# Redesigning a nanobody against a bacterial DUF4926 protein

The target was a bacterial DUF4926 domain-containing protein, possibly just one domain of it: MIKELDTVVLIRDIREYGLASGDIGVVVYSYKNGDSYEVEFVTADGKTLAVLTLTSKEIRPMKNREILHVREIAEVI

The starting binder was a 125-residue nanobody: EVQLVESGGGLVQPGGSLRLSCAASGFTLDPPNMSWVRQAPGKGLEWIGRIDFRGRTDYNPSLKSLVTISRDNSKNTLYLQMNSLRAEDTATYYCAKENSIYIDGDPVTVDYAYWGQGTTVTVSS

In silico complex, binder last:
């Protein structure tokens, strides 16, 4: 069950937002329609990259037995 | 259920002013980035401006002197104030919840997650 302030993982690439499967976000708000969340993605230095409305089609909870990996974003004009 | 409902449209004379409202339900307006967008008859969508989740406003440069976006968190309502209206401002006006990326700390709208049904403004002499 995804809740506000949870860490979530993208389960697919979303090229229009510059995001990839495995990217980590934080839920900043849970919408009352039951399966929609406002999710913020930040870089390691704390800069906001995207703020998106996502559902369980795009995100899942981080699992307890997962090891975190990093992805360097490409330079974007 | 998430809903955005615009109101305040109607007939107004050129040079007049009008304030449109967008009442939100199913979420609060203070975390999401929100836009006003309009569509004149037979034309494409025109972005008017946004209020971001930090409360900063950005406007279409061609409309900046004519419009002001604000929100009232106690009423969960977004507003669009329009002044000095002209016949070319005749359109259906929508509020919408943005999906945004950030470039150099500034939001850029990619698409919209939720739309209102729109309110029609007619500017006619």
């Amino acid at each position: 069950m995804i809740k506000e302030l949870d860490t979530v993982v993208l389960i697919r690439d979303i090229r229009e937002y510059g995001l990839a499967s495995g990217d980590i976000g934080v839920v900043v708000y849970s919408y009352k329609n039951g399966d929609s969340y406002e999710v913020e993605f930040v870089t390691a230095d704390g800069k906001t990259l995207a703020v998106l409305t996502l559902t369980s089609k795009e995100i899942r909870p981080m699992k307890n037995r997962e090891i975190l990996h990093v992805r360097e974003i490409a330079e974007v004009i | 259920e998430v809903q955005l409902v615009e109101s305040g449209g109607g007939l107004v004379q050129p040079g007049g002013s009008l304030r449109l409202s967008c009442a939100a339900s199913g979420f609060t307006l203070d975390p999401p980035n929100m836009s006003w967008v309009r569509q004149a008859p037979g034309k494409g969508l025109e972005w008017i401006g946004r209020i971001d989740f930090r409360g900063r406003t950005d406007y279409n440069p061609s409309l900046k002197s004519l419009v002001t976006i604000s929100r009232d968190n106690s009423k969960n309502t977004l507003y669009l104030q329009m002044n000095s209206l002209r016949a070319e401002d005749t359109a259906t006006y929508y509020c919408a919840k943005e999906n945004s990326i950030y470039i150099d700390g500034d939001p850029v709208t990619v698409d919209y997650a939720y739309w209102g049904q729109g309110t029609t403004v007619t500017v006619s002499s």

Numbering runs sequentially along each chain and follows no antibody scheme. All structures and effects on binding came from computational prediction, not measurement.

The site lay mostly on the target's strands. The binder's CDR3 loop paired its backbone with target L49 and V51, rested against target Y17 and T53, and formed a salt bridge with target E38. CDR1 met target Y29 and Y31, while CDR2 reached target V51. Each step modified the working design, meaning the best one so far.

## Step 1: S to G at position 100

Glycine at this CDR3 position ranked far worse than the starting design. S100 had shared a backbone hydrogen bond with target V51, and the variant could not be placed reliably. Glycine can form the same bond, so its flexibility may have loosened the paired segment.

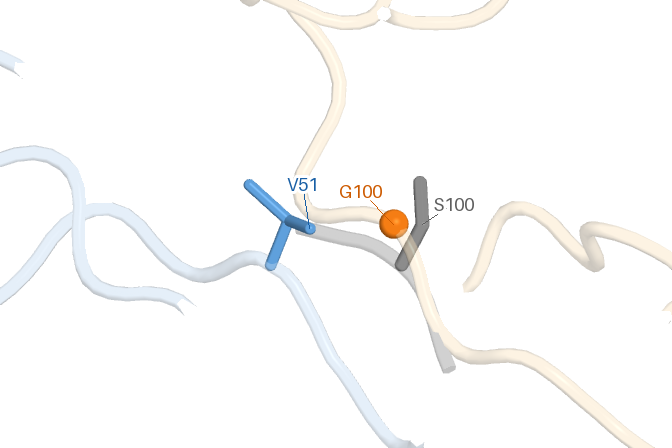
S to G at position 100 beside target V51, with the old side chain gray, the new orange and target residues blue. In every panel, a dashed line is a polar contact in that particular model; the text counts only contacts that most of the models share.

## Step 2: K to V at position 97, A to K at 113

This CDR3 pair came out far behind, with no dependable pose. K97 had made the salt bridge to target E38 and a hydrogen bond to target T53, against which A113 packed. Valine can form neither bond, and a lysine at 113 apparently did not compensate.

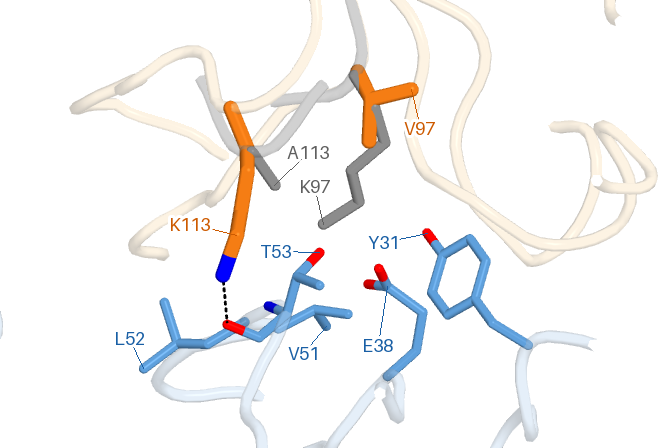
K to V at 97 and A to K at 113 near target E38 and T53.

## Step 3: E to M at position 98, I to F at 101, Y to T at 114

These CDR3 substitutions were predicted to be severely damaging. E98 had only grazed target V51, but I101 lay against target Y17, and Y114 both packed against target Y31 and T53 and hydrogen-bonded to target N33 and S36. Losing that tyrosine was a plausible cost, though the uncertain structure left the cause open.

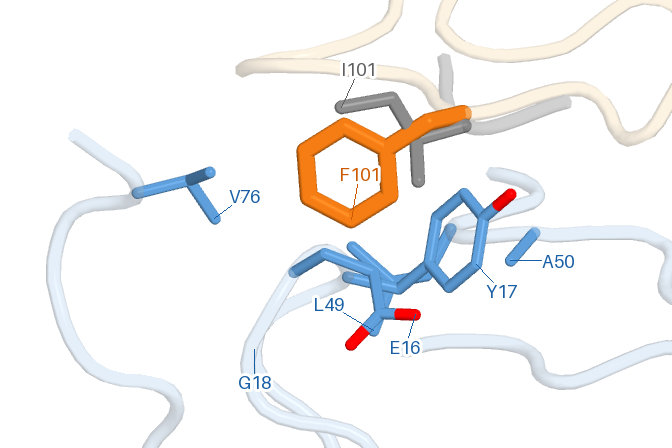
I to F at 101 near target Y17, L49 and V76.

## Step 4: T to A at position 28, S to T at 100, D to E at 111

The combination ranked worse. T28 in CDR1 had hydrogen-bonded through its backbone to target Y29, S100 likewise to target V51, and D111 had bonded to target Y17. Although chemically mild, the substitutions left no trustworthy pose to explain the decline.

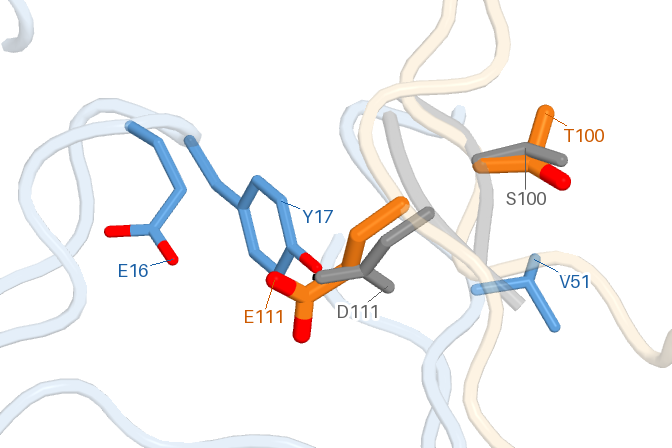
S to T at 100 and D to E at 111 with target E16, Y17 and V51.

## Step 5: S to W at position 100

Tryptophan was far inferior by the score, and the binder's placement became uncertain. Its large double ring may have been hard to accommodate beside the backbone pairing with target V51.

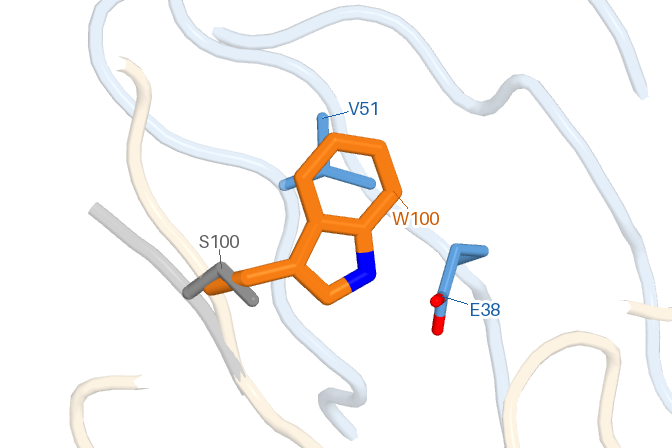
S to W at 100 near target E38 and V51.

## Step 6: P to Y at position 32, K to Q at 97, Y to W at 114

This variant fell far behind in the prediction. P32 in CDR1 had only brushed target Y31 and E38. Glutamine removed the charge that K97 offered target E38, while tryptophan removed the hydroxyl of Y114. Either loss could have mattered, but no reliable pose emerged.

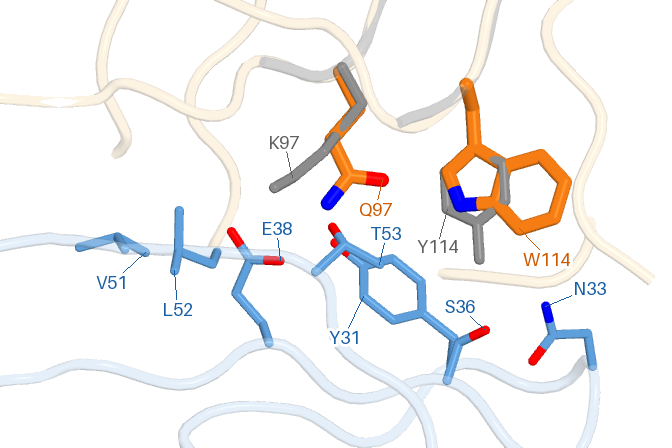
Y to W at 114 and K to Q at 97, overlaid on the earlier pose, near target Y31, E38 and T53.

## Step 7: D to M at position 111

Methionine ranked far worse, so the starting sequence remained the working design. D111 had sat close to the like charge of target E16 while hydrogen-bonding to target Y17. The variant lacked a credible pose, suggesting that the polar contact, or aspartate's effect on loop shape, outweighed any repulsion.

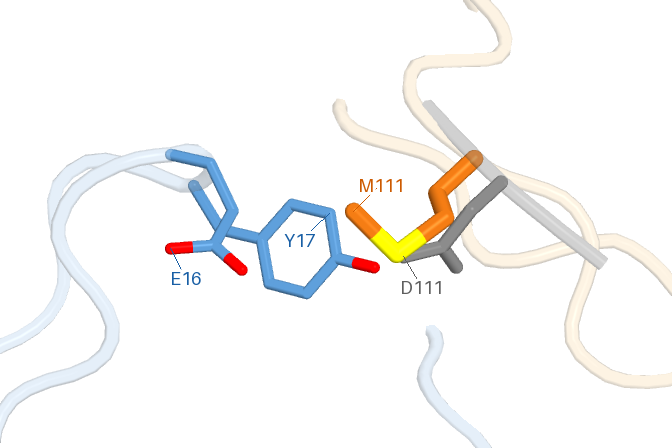
D to M at 111 beside target E16 and Y17.

## Step 8: P to L at position 32, S to L at 100

The two leucines ranked better and entered the working design. Where proline had made little contact, L32 packed against target Y29, Y31 and E38. L100 kept the backbone bond to target V51. Elsewhere, V2 lost contact with target Y31, G26 with target K32, and N99 with target Y17. A hydrophobic side chain reaching the tyrosine rings offered a plausible explanation, though neither substitution was tested alone.

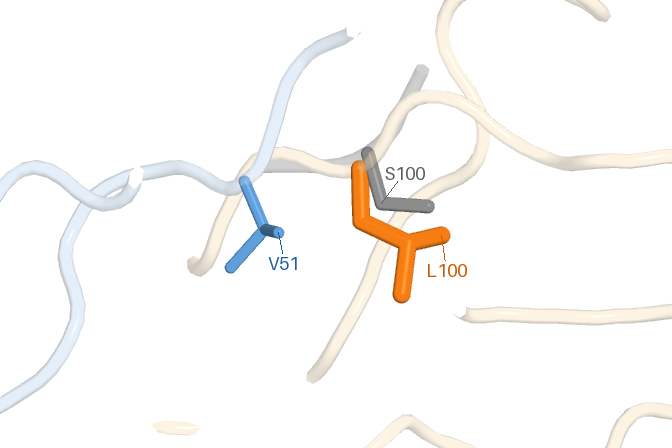
S to L at 100 beside target V51.

## Step 9: T to I at position 57, V to G at 110, A to V at 113

This set came out ahead and was carried forward. Position 57 in CDR2 had no consistent target contact before or after. G110 gave up most of valine's packing against target Y17, and V113 presented a larger nonpolar group to target T53. Framework V2 regained target Y31, and F53 gained contact with target E40. The binder may have settled differently, but no single substitution could be credited.

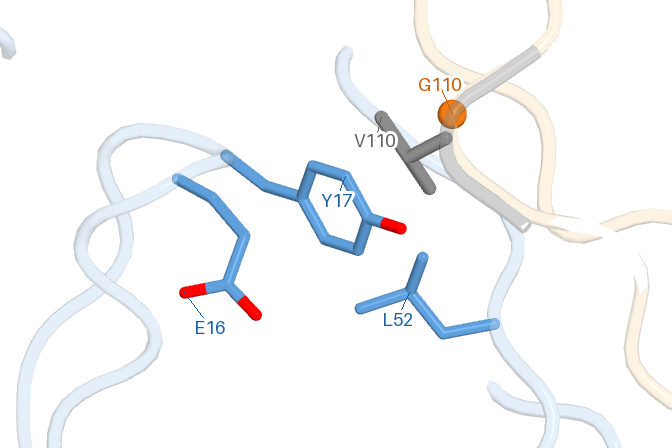
V to G at 110 near target E16, Y17 and L52.

## Step 10: T to M at position 28

Methionine was predicted to be tolerated, ranking about level, and was not adopted. Both residues packed against target Y29 and bonded to it through the backbone, which probably explained the indifference to this swap.

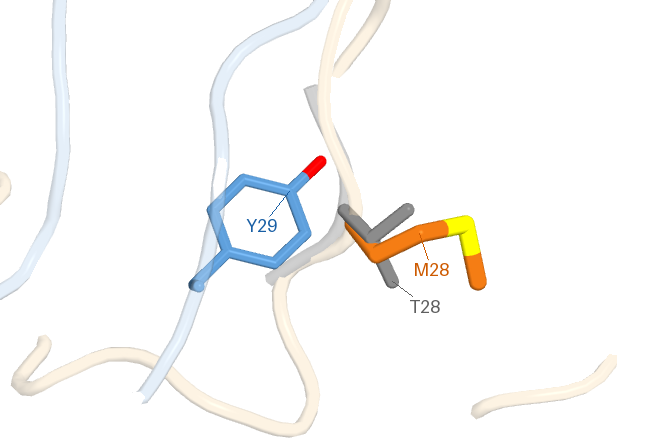
T to M at 28 beside target Y29.

## Step 11: N to L at position 99

Leucine at this CDR3 position was far inferior by the score. N99 had packed against target L52 and hydrogen-bonded to the backbone of target T53. Leucine touched both but lost the bond, while V2 lost target Y31 and V113 lost target T53. Extra packing of K97 against target E38 did not compensate. Since the two side chains are similar in size, the missing amide was the likely cause.

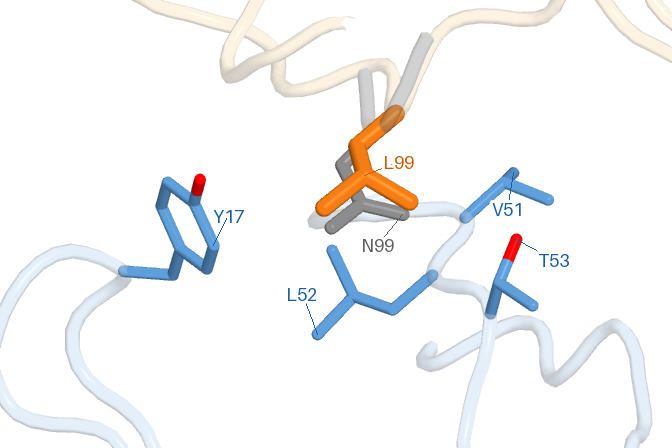
N to L at 99 near target L52 and T53.

## Step 12: T to P at position 28, L to S at 100

The pair ranked worse. P28 still touched target Y29 but lost the hydrogen bond, consistent with proline's lack of a backbone NH, and L32 also lost that tyrosine. S100 kept its bond to target V51, and N99 regained target Y17. Either the proline or the return to serine could have been responsible.

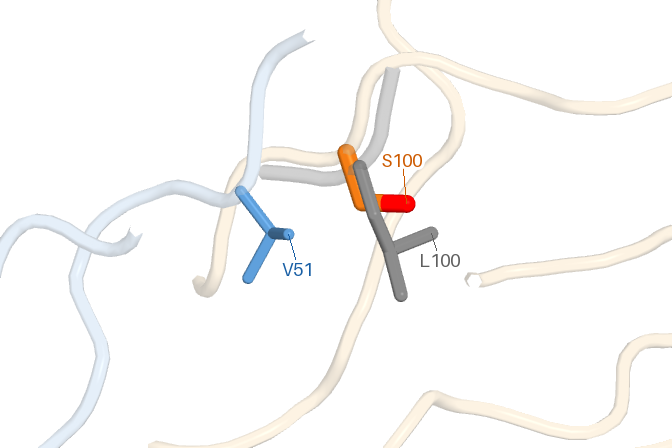
L to S at 100 beside target V51.

## Step 13: N to T at position 99, L to M at 100

Together these were predicted to be strongly damaging. M100 preserved the backbone pairing with target V51, and K97 added packing against target E38. T99 stayed against target L52 but made no bond to target T53. As with leucine at 99, that loss seemed the likeliest cause, threonine being polar but perhaps too short.

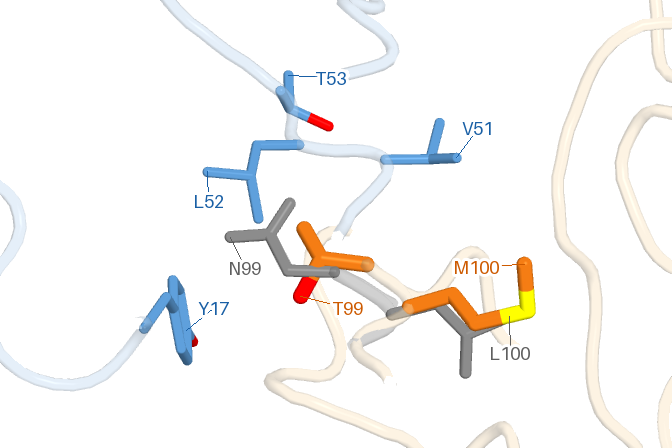
N to T at 99 and L to M at 100 near target V51, L52 and T53.

## Step 14: R to K at position 54, Y to G at 102, V to I at 113

This variant came out far behind and could not be positioned with confidence. R54 in CDR2 had formed a salt bridge with target E40, and V113 had touched target T53. Y102 had covered target T48 and L49 while pairing with the latter's backbone. Removing its ring was the most drastic change, though the two conservative substitutions may have contributed.

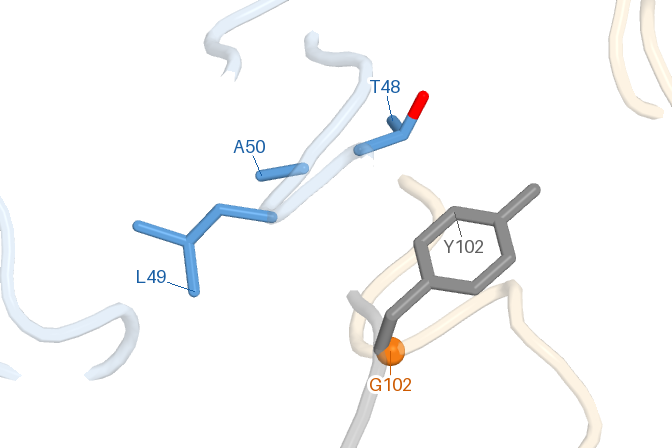
Y to G at 102 beside target T48, L49 and A50.

## Step 15: L to P at position 32, T to G at 109, D to L at 111

The result was inferior to the working design by the score. P32 touched target Y29 and E38 but not Y31, and L111 replaced a backbone hydrogen bond to target Y17 with packing. Position 109 had no lasting target contact either way. T28 lost its packing against target Y29, while N99 gained a hydrogen bond to target T53. These mixed changes singled out no cause.

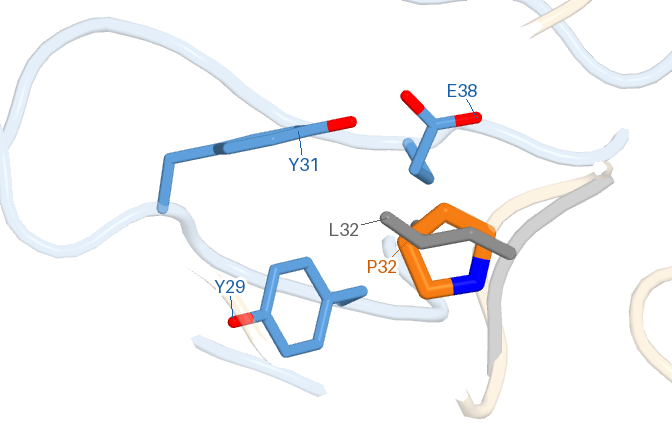
L to P at 32 near target Y29, Y31 and E38.

## Step 16: N to R at position 33, V to I at 113

These larger residues ranked far worse and yielded no convincing pose. N33 in CDR1 had only skimmed target V51, while V113 rested on target T53. Crowding was possible at either position. Both variants containing I113 fared badly, but neither isolated it.

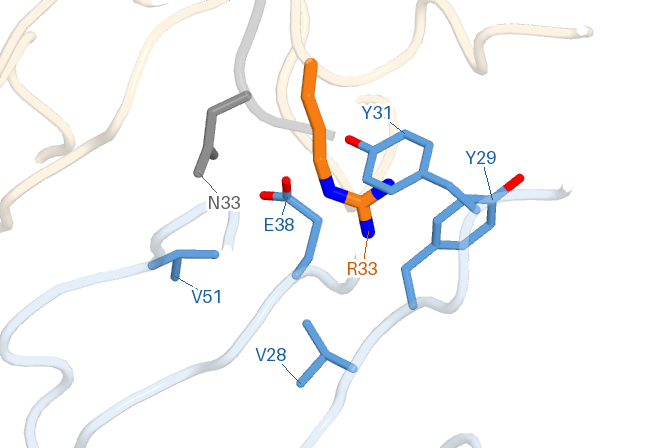
N to R at 33 near target Y29, E38 and V51.

## Step 17: F to V at position 27

Valine at this CDR1 position was predicted to be advantageous and joined the working design. Like phenylalanine, it packed against target Y29 and Y31, although L32 lost contact with the latter. The contacts did not explain the gain; perhaps a compact side chain fitted more easily beside the two rings.

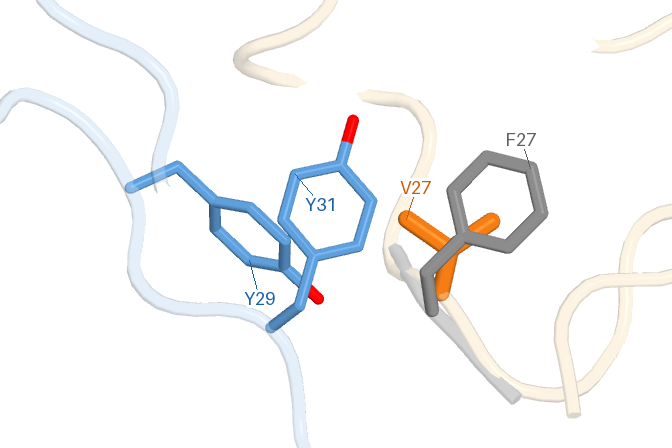
F to V at 27 beside target Y29 and Y31.

## Step 18: N to Y at position 33, F to K at 53, L to Y at 100

This combination came out behind and was not kept. Y33 packed against target V51, and Y100 reached target T48 while retaining its backbone bond. K53 traded phenylalanine's packing against target E40 and V51 for a salt bridge to that glutamate. However, R54 lost its bridge to target E40 and Y102 lost target T48, so the new contacts seemed largely to displace existing ones.

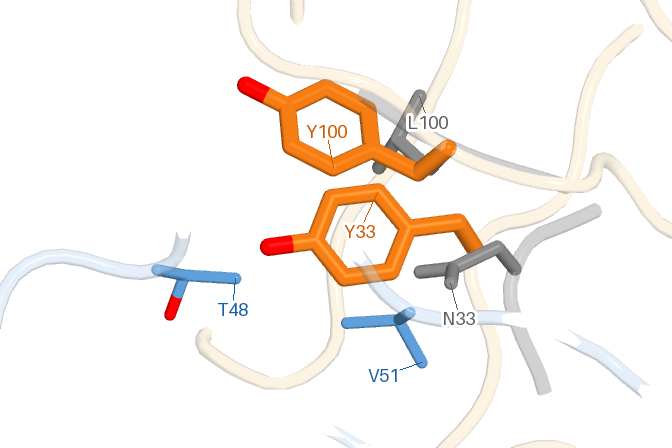
L to Y at 100 and N to Y at 33 near target T48 and V51.

## The resulting design

The best design overall came from step 17: EVQLVESGGGLVQPGGSLRLSCAASGVTLDPLNMSWVRQAPGKGLEWIGRIDFRGRIDYNPSLKSLVTISRDNSKNTLYLQMNSLRAEDTATYYCAKENLIYIDGDPVTGDYVYWGQGTTVTVSS

It carried F to V at position 27, P to L at 32, T to I at 57, S to L at 100, V to G at 110 and A to V at 113. It ranked far better than the start, and its predicted interface was moderately confident.

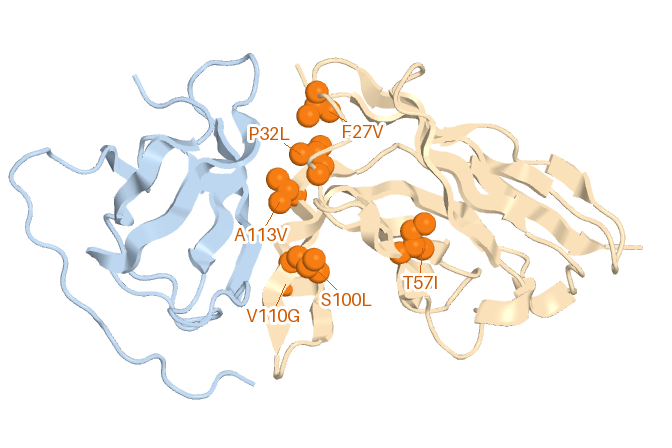
The final complex, with the target pale blue, the binder pale orange and side chains differing from the start as orange spheres.

## What this target wants from a binder

The predictions favored a CDR3 that paired its backbone with target V51 and L49 through positions 100 and 102, with leucine and tyrosine there in the best design. Single substitutions most clearly supported two polar residues: N99, reaching the backbone of target T53, and D111, beside target Y17. Positive charges at 97 and 54 matched target E38 and E40, although they were only altered in combinations.

Around these, the favored design placed aliphatic V27 against target Y29 and Y31, L32 against target E38, I101 against target Y17 and V113 against target T53. Aromatic F53 and Y114 covered target V51 and Y31, respectively. Position 28 accepted threonine or methionine with its backbone bond intact.

The predictions argued against glycine or tryptophan at 100, leucine at 99 and methionine at 111. Less directly, they disfavored proline at 28, threonine at 99, glycine at 102, removing the charge at 97, and adding side chains that competed for target residues already engaged.